Editing a nanobody against a fibronectin type-III domain of usherin

The target is a fibronectin type-III domain of human usherin, a protein needed for normal hearing and vision. The site lies mostly on beta strands and their adjoining loops, where charged, polar and hydrophobic side chains sit close together.

Target sequence: NMDSPTLQVTGSESIEITWKPPRNPNGQIRSYELRRDGTIVYTGLETRYRDFTLTPGVEYSYTVTASNSQGGILSPLVKDRTSPS

Starting nanobody (VHH): ELQLVESGGGLVQAGGSLTVSCAASGDLSRMNNVGWSRQAPGKERELVAEIIRGVQTLYADTVKGRFTISRDNAKNTLYLQMNSLKPEDTAMYYCAAYGNRFRRPKSHWGQGTQVTVSG

Backbone model:
Amino acid sequence: NMDSPTLQVTGSESIEITWKPPRNPNGQIRSYELRRDGTIVYTGLETRYRDFTLTPGVEYSYTVTASNSQGGILSPLVKDRTSPS
Amino acid sequence: ELQLVESGGGLVQAGGSLTVSCAASGDLSRMNNVGWSRQAPGKERELVAEIIRGVQTLYADTVKGRFTISRDNAKNTLYLQMNSLKPEDTAMYYCAAYGNRFRRPKSHWGQGTQVTVSG
């Protein structure tokens, strides 16, 4: 299983997203995919992403997927709202 | 601009099968990620299945063993074969593609095709 990413609202237009590797990865992780409202915004091997130029006062949903040569693991969804302008 | 057009949705009885297709206007083999997501009314869009370049195919736990994603590169078409359908599979199914090895990466979405499972 994999925990939801942690969201830190850093302003009216920005959220910082961090996550942990899956607890039982079943091999070496080959990629992470961070999705915002279903759209991929990051792929790579880091466990952190800073999402900029968001709309103030809007709720965003995030999930992360961890993949290796054996398949992948999806996190549960997490939401937060940017600060008002 | 890569265009994606889904087709093949419809009404099907629980336990039945259906294949949805996604025709692309460009070369899908150049995309880093191609896949299917779905959204039921009142729910968040969720990843269903994905082909990732250099990595094996990924399936959501809720569809493993029942759904199969495949790609025909000659036809620039992505498929989702859905077997043993359940009412909870009812959703708008979207084709998506992400990235381009030689260009600035971005996400592309189709308009969706409705799958309704009754019974």

The structures here are computed, so read every effect on binding as a prediction rather than a measurement. Residues are numbered sequentially along each chain, without an antibody numbering scheme. Edits are always to the binder, and each round is compared with the baseline, the best design so far.

Problem 1. True or false: compared with the starting baseline, N33S in CDR1 changes predicted binding very little.

Solution. False; predicted binding deteriorates sharply. Binder N33 hydrogen-bonds to target E33 and rests against target I40, whereas the serine variant has no reliable placement on the target. Serine may be too short to reach these partners. The baseline stands.

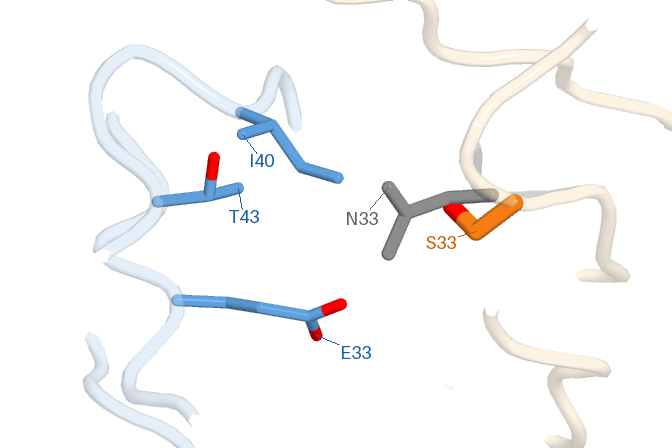
N33S overlaid on the baseline pose near target E33, I40 and T43, with the old side chain gray, the new one orange and target residues blue. The close-ups each come from a single predicted structure, whose polar contacts are dashed; a bond that most other predictions lack is treated as absent in the text.

Problem 2. Is E50D in CDR2, together with F102G in CDR3, an upgrade over the baseline for binding?

Solution. Yes, it is a predicted upgrade. Binder E50 forms a salt bridge with target R35 but also lies near the negative target E33. The shorter aspartate keeps the bridge and, in this model, avoids the like charge, which may help. Binder position 102 makes no consistent contact before or after, and binder E44 loses its hydrogen bond to target S61. Neither edit can be credited alone, and both carry forward.

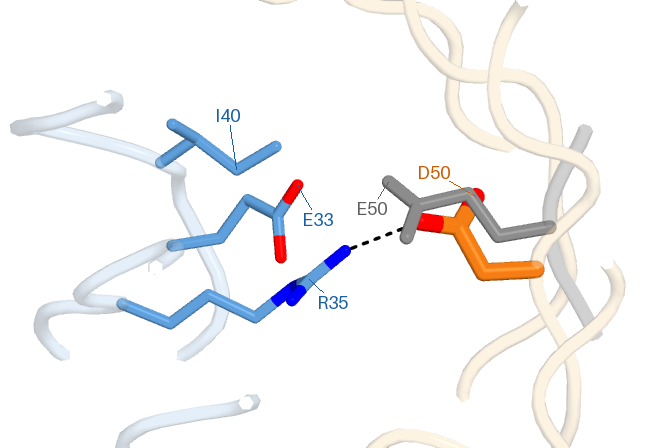
E50D with target E33, R35 and I40.

Problem 3. Is binding diminished in the L58T variant?

Solution. Yes, it is predicted to be greatly diminished. Binder L58, in CDR2, lies against target T65 and G72; with threonine, no convincing complex emerges. A shorter, more polar side chain probably covers this patch poorly. Leucine stays.

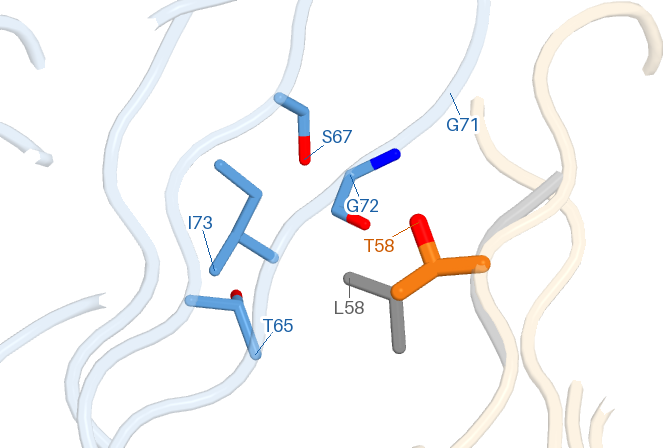
L58T overlaid on the baseline pose, with target T65, G72 and I73.

Problem 4. Would you expect D50Q with S107N to destabilise the complex?

Solution. Yes, the complex is expected to be strongly destabilised, and its arrangement becomes uncertain. Glutamine lacks the charge that pairs binder D50 with target R35, while binder S107 in CDR3 only grazes target T39 and I40. The lost charge is the likelier cause, but the edits are not separated. Neither is kept.

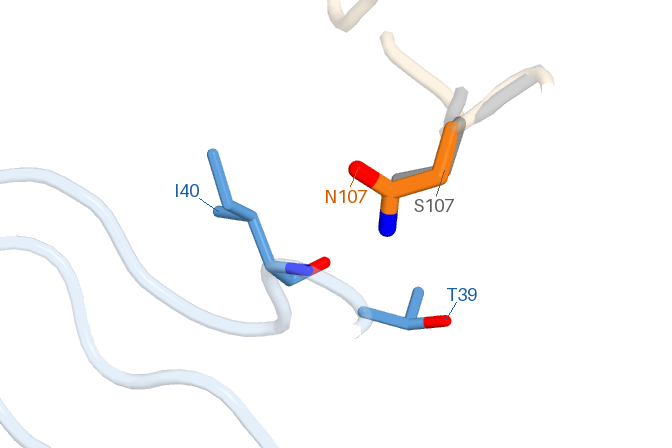
S107N overlaid on the baseline pose, with target T39 and I40.

Problem 5. True or false: compared with the baseline, Y98F in CDR3 changes binding very little.

Solution. False; predicted binding improves. Binder Y98 lies against target I40 and T43, whereas phenylalanine meets target T39 and I40. Removing the hydroxyl may let the ring settle more comfortably beside the nonpolar isoleucine. Y98F joins the baseline.

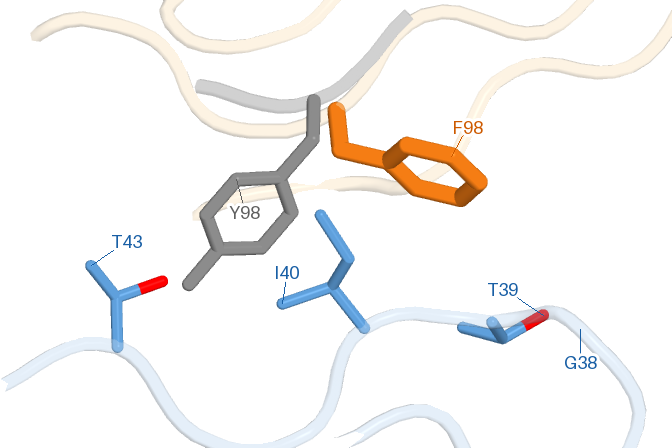
Y98F with target G38, T39, I40 and T43.

Problem 6. Is N33G an upgrade over the baseline?

Solution. No, it is a large predicted downgrade. In this baseline binder N33 touches target I40, and the glycine variant finds no dependable binding position. Glycine removes the side chain and adds backbone flexibility, either of which could unsettle CDR1. Asparagine stays.

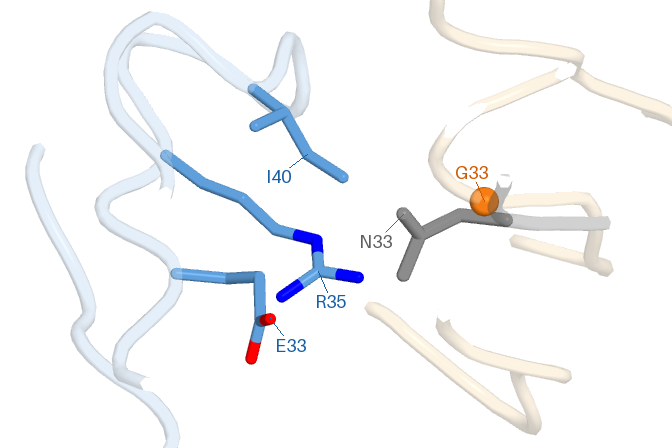
N33G with target E33, R35 and I40.

Problem 7. Is binding diminished in the L58V variant?

Solution. No, predicted binding is about the same. Binder L58 now touches target T65, G72 and I73, and valine keeps the first two. Elsewhere, binder R104 gains a salt bridge with target D51, but like charges also draw together: binder R104 with target R36, and binder D50 with target E33. Since valine resembles threonine in shape, polarity now looks a better explanation than length for round 3. With no clear gain, the baseline keeps leucine.

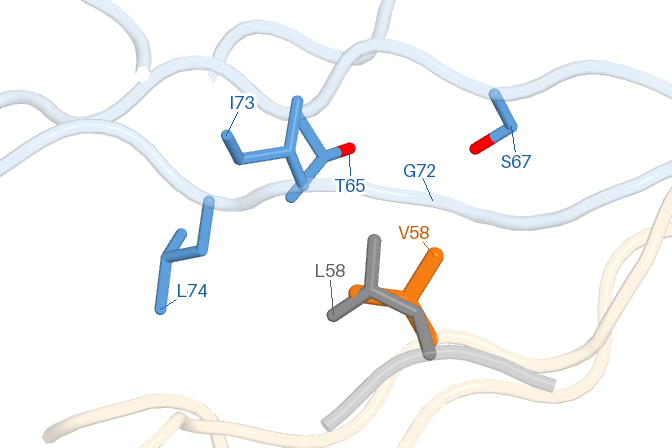
L58V with target T65, G72 and I73.

Problem 8. Would you expect D50E with R53N, both in CDR2, to destabilise the complex?

Solution. Yes, severe destabilisation is predicted, with no trustworthy docking. In the baseline, binder D50 pairs with target R35, while binder R53 hydrogen-bonds to target S31 and forms a salt bridge with target E33. The starting design docks with glutamate at position 50, so suspicion falls on the loss of arginine, though this pair cannot prove it. Both edits are dropped.

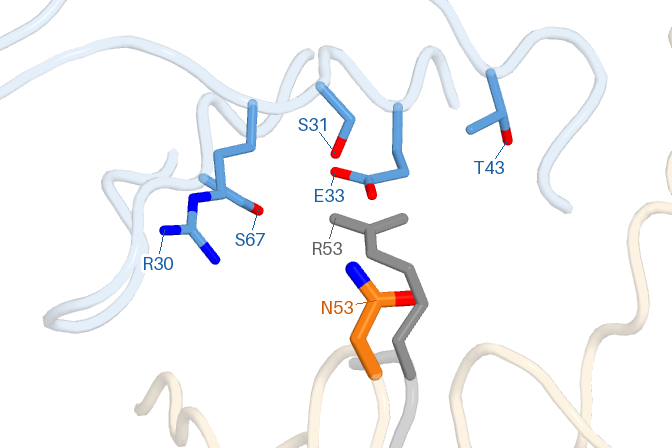
R53N with target R30, S31 and E33.

Problem 9. True or false: N33K changes binding very little.

Solution. False; computed binding deteriorates greatly. Binder N33 sits against target I40, and the lysine variant cannot be placed reliably. Although target E33 offers an opposite charge nearby, lysine may be too long or be repelled by target R35. Together with serine and glycine, this suggests a close fit for asparagine, which remains.

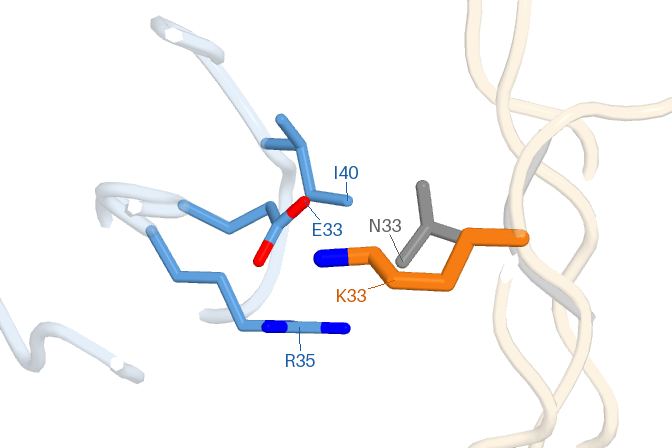
N33K overlaid on the baseline pose, with target E33, R35 and I40.

Problem 10. Is R53P an upgrade over the baseline?

Solution. No, it is a steep predicted downgrade that leaves the binding position unresolved. Proline cannot reproduce the bonds from binder R53 to target S31 and E33, and it may distort CDR2. Like asparagine in round 8, it lacks the reach and positive charge that this position appears to need. Arginine stays.

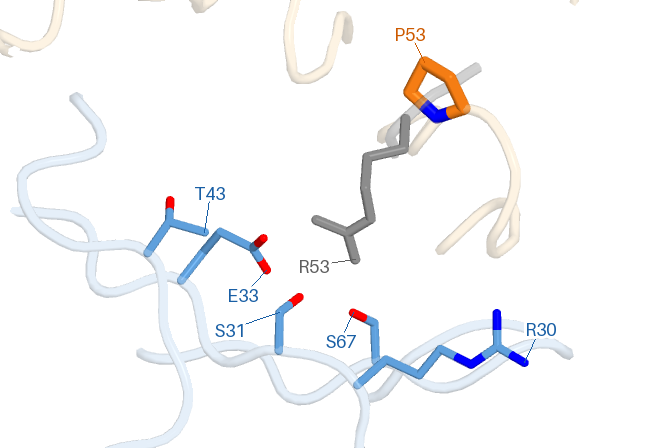
R53P overlaid on the baseline pose, with target R30, S31 and E33.

Problem 11. Is binding diminished in the L58Q variant?

Solution. Yes, modelled binding is much diminished, and no well-defined complex results. Glutamine puts a polar amide where binder L58 covers target T65, G72 and I73. As with threonine, burying a polar group here is probably costly. The baseline is unchanged.

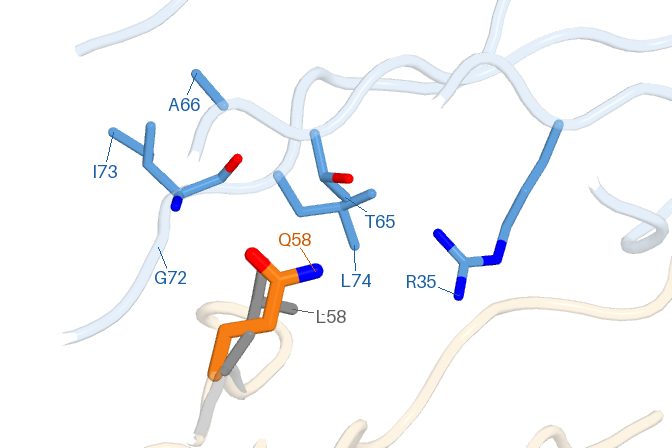
L58Q overlaid on the baseline pose, with target T65, G72, I73 and L74.

Problem 12. Would you expect D50M with F98I to destabilise the complex?

Solution. Yes, the complex is predicted to be far less stable, with no settled arrangement. Methionine cannot replace the salt bridge from binder D50 to target R35, and isoleucine lacks the flat ring that binder F98 lays against target T39 and I40. Either loss could be responsible, and neither edit is kept.

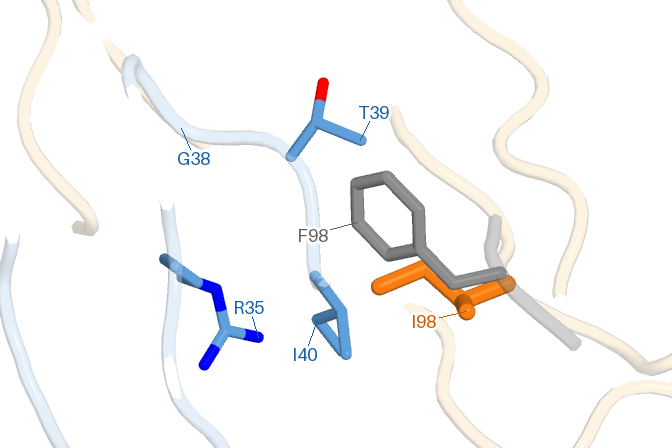
F98I overlaid on the baseline pose, with target R35, G38, T39 and I40.

Problem 13. True or false: compared with the baseline, Q56A in CDR2 changes binding very little.

Solution. False; predicted binding improves. Binder Q56 touches target S69 and G71, and alanine keeps only the latter. Its neighbours gain, however: the backbone of binder G54 hydrogen-bonds to target R30, and binder V55 meets target S67. Binder E44 also recovers its hydrogen bond to target S61. A smaller side chain may let the whole loop seat more closely. Q56A carries forward.

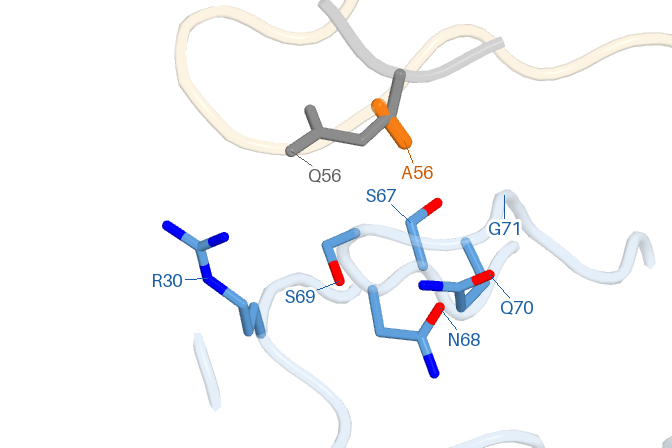
Q56A with target R30, S67, S69 and G71.

Problem 14. Is L58F an upgrade over the baseline?

Solution. No, it is a major predicted downgrade. Binder L58 fits against target T65 and G72, but the phenylalanine variant has no credible docking. Being nonpolar is apparently not enough, and the rigid ring is probably too bulky. Leucine is retained.

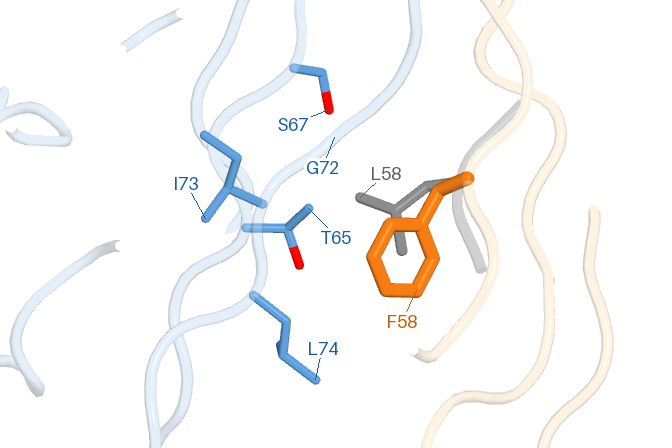
L58F with target T65, G72 and L74.

Problem 15. Is binding diminished in the variant with R101Q and R104H, both in CDR3?

Solution. Yes, predicted binding is diminished. Binder R101 hydrogen-bonds to target S31 and leans on target T43. Binder R104, despite lying near target R36, forms a salt bridge with target D51 and hydrogen bonds to target Y49, T53 and the F52 backbone; its own backbone bonds to that of target V41. Neither replacement holds a lasting contact, and binder E44 loses its bond to target S61. The arginines' length and charged tips probably matter, though their shares cannot be separated. Both arginines stay.

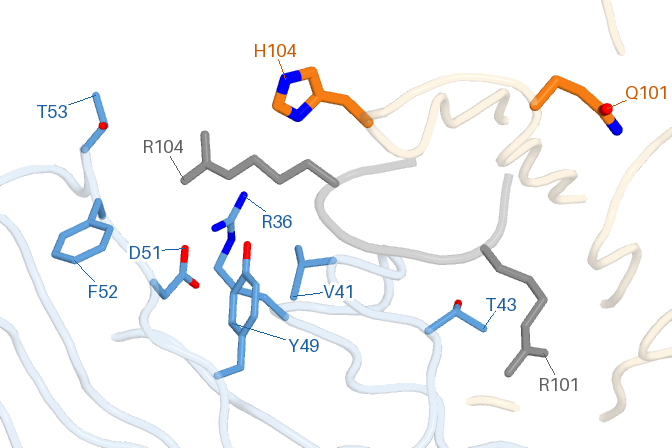
R101Q and R104H with target R36, V41, T43, Y49, D51, F52 and T53.

Problem 16. Would you expect N32K in CDR1 to destabilise the complex?

Solution. Yes, the complex is expected to be destabilised. Binder N32 only brushes target E33 and T43, whereas lysine forms a salt bridge with target E33 and hydrogen bonds to target S31 and T43. Binder F98 also gains contact with target T43, and binder S107 bonds to the target I40 backbone. In exchange, binder G54 loses its bond to target R30, and binder A56 shifts from target G71 to S69. Disturbing CDR2 may outweigh the gains, but the contacts do not clearly explain the result. The edit is dropped.

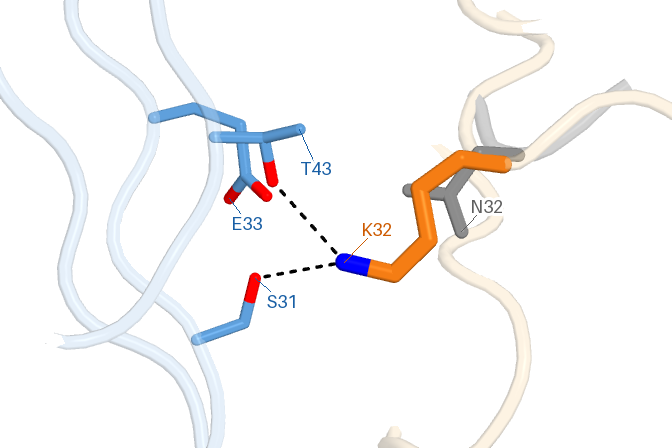
N32K with target S31, E33 and T43.

The best design overall is the baseline from round 13. It carries E50D, Q56A, Y98F and F102G, and is predicted to bind far better than the start.

Final sequence: ELQLVESGGGLVQAGGSLTVSCAASGDLSRMNNVGWSRQAPGKERELVADIIRGVATLYADTVKGRFTISRDNAKNTLYLQMNSLKPEDTAMYYCAAFGNRGRRPKSHWGQGTQVTVSG

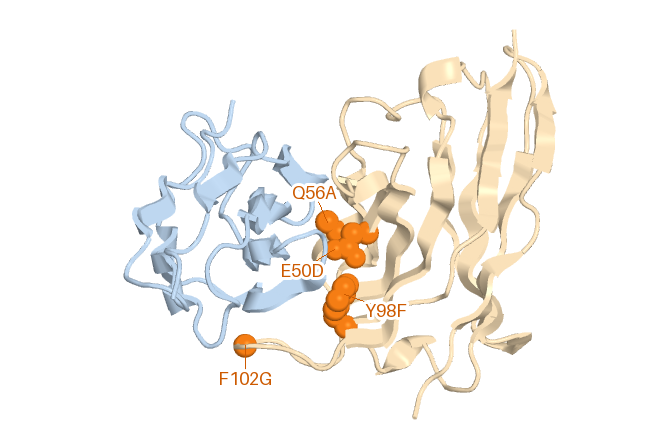
The whole final complex, with the target pale blue, the binder pale orange and side chains that differ from the start as orange spheres.

Against this target, the predictions favor matched charges: an acidic residue at binder position 50, aspartate in the best design, facing target R35, and arginine at binder position 53, which pairs with target E33 in earlier baselines. They also favor keeping binder R101 and R104 together, reaching target S31 and the region around target D51. Binder framework residues E44, L47 and W109 contact target K79, R35 and T39 respectively, although no round tests them.

For close fit, the predictions favor binder N33 and F98 against target I40, leucine or valine at binder position 58 against target T65 and G72, and a small alanine at binder position 56 beside target G71. On the binder, they argue against polar or aromatic side chains at 58, shrinking 33 or making it lysine, lysine at 32, and edit combinations that remove the charge at 50.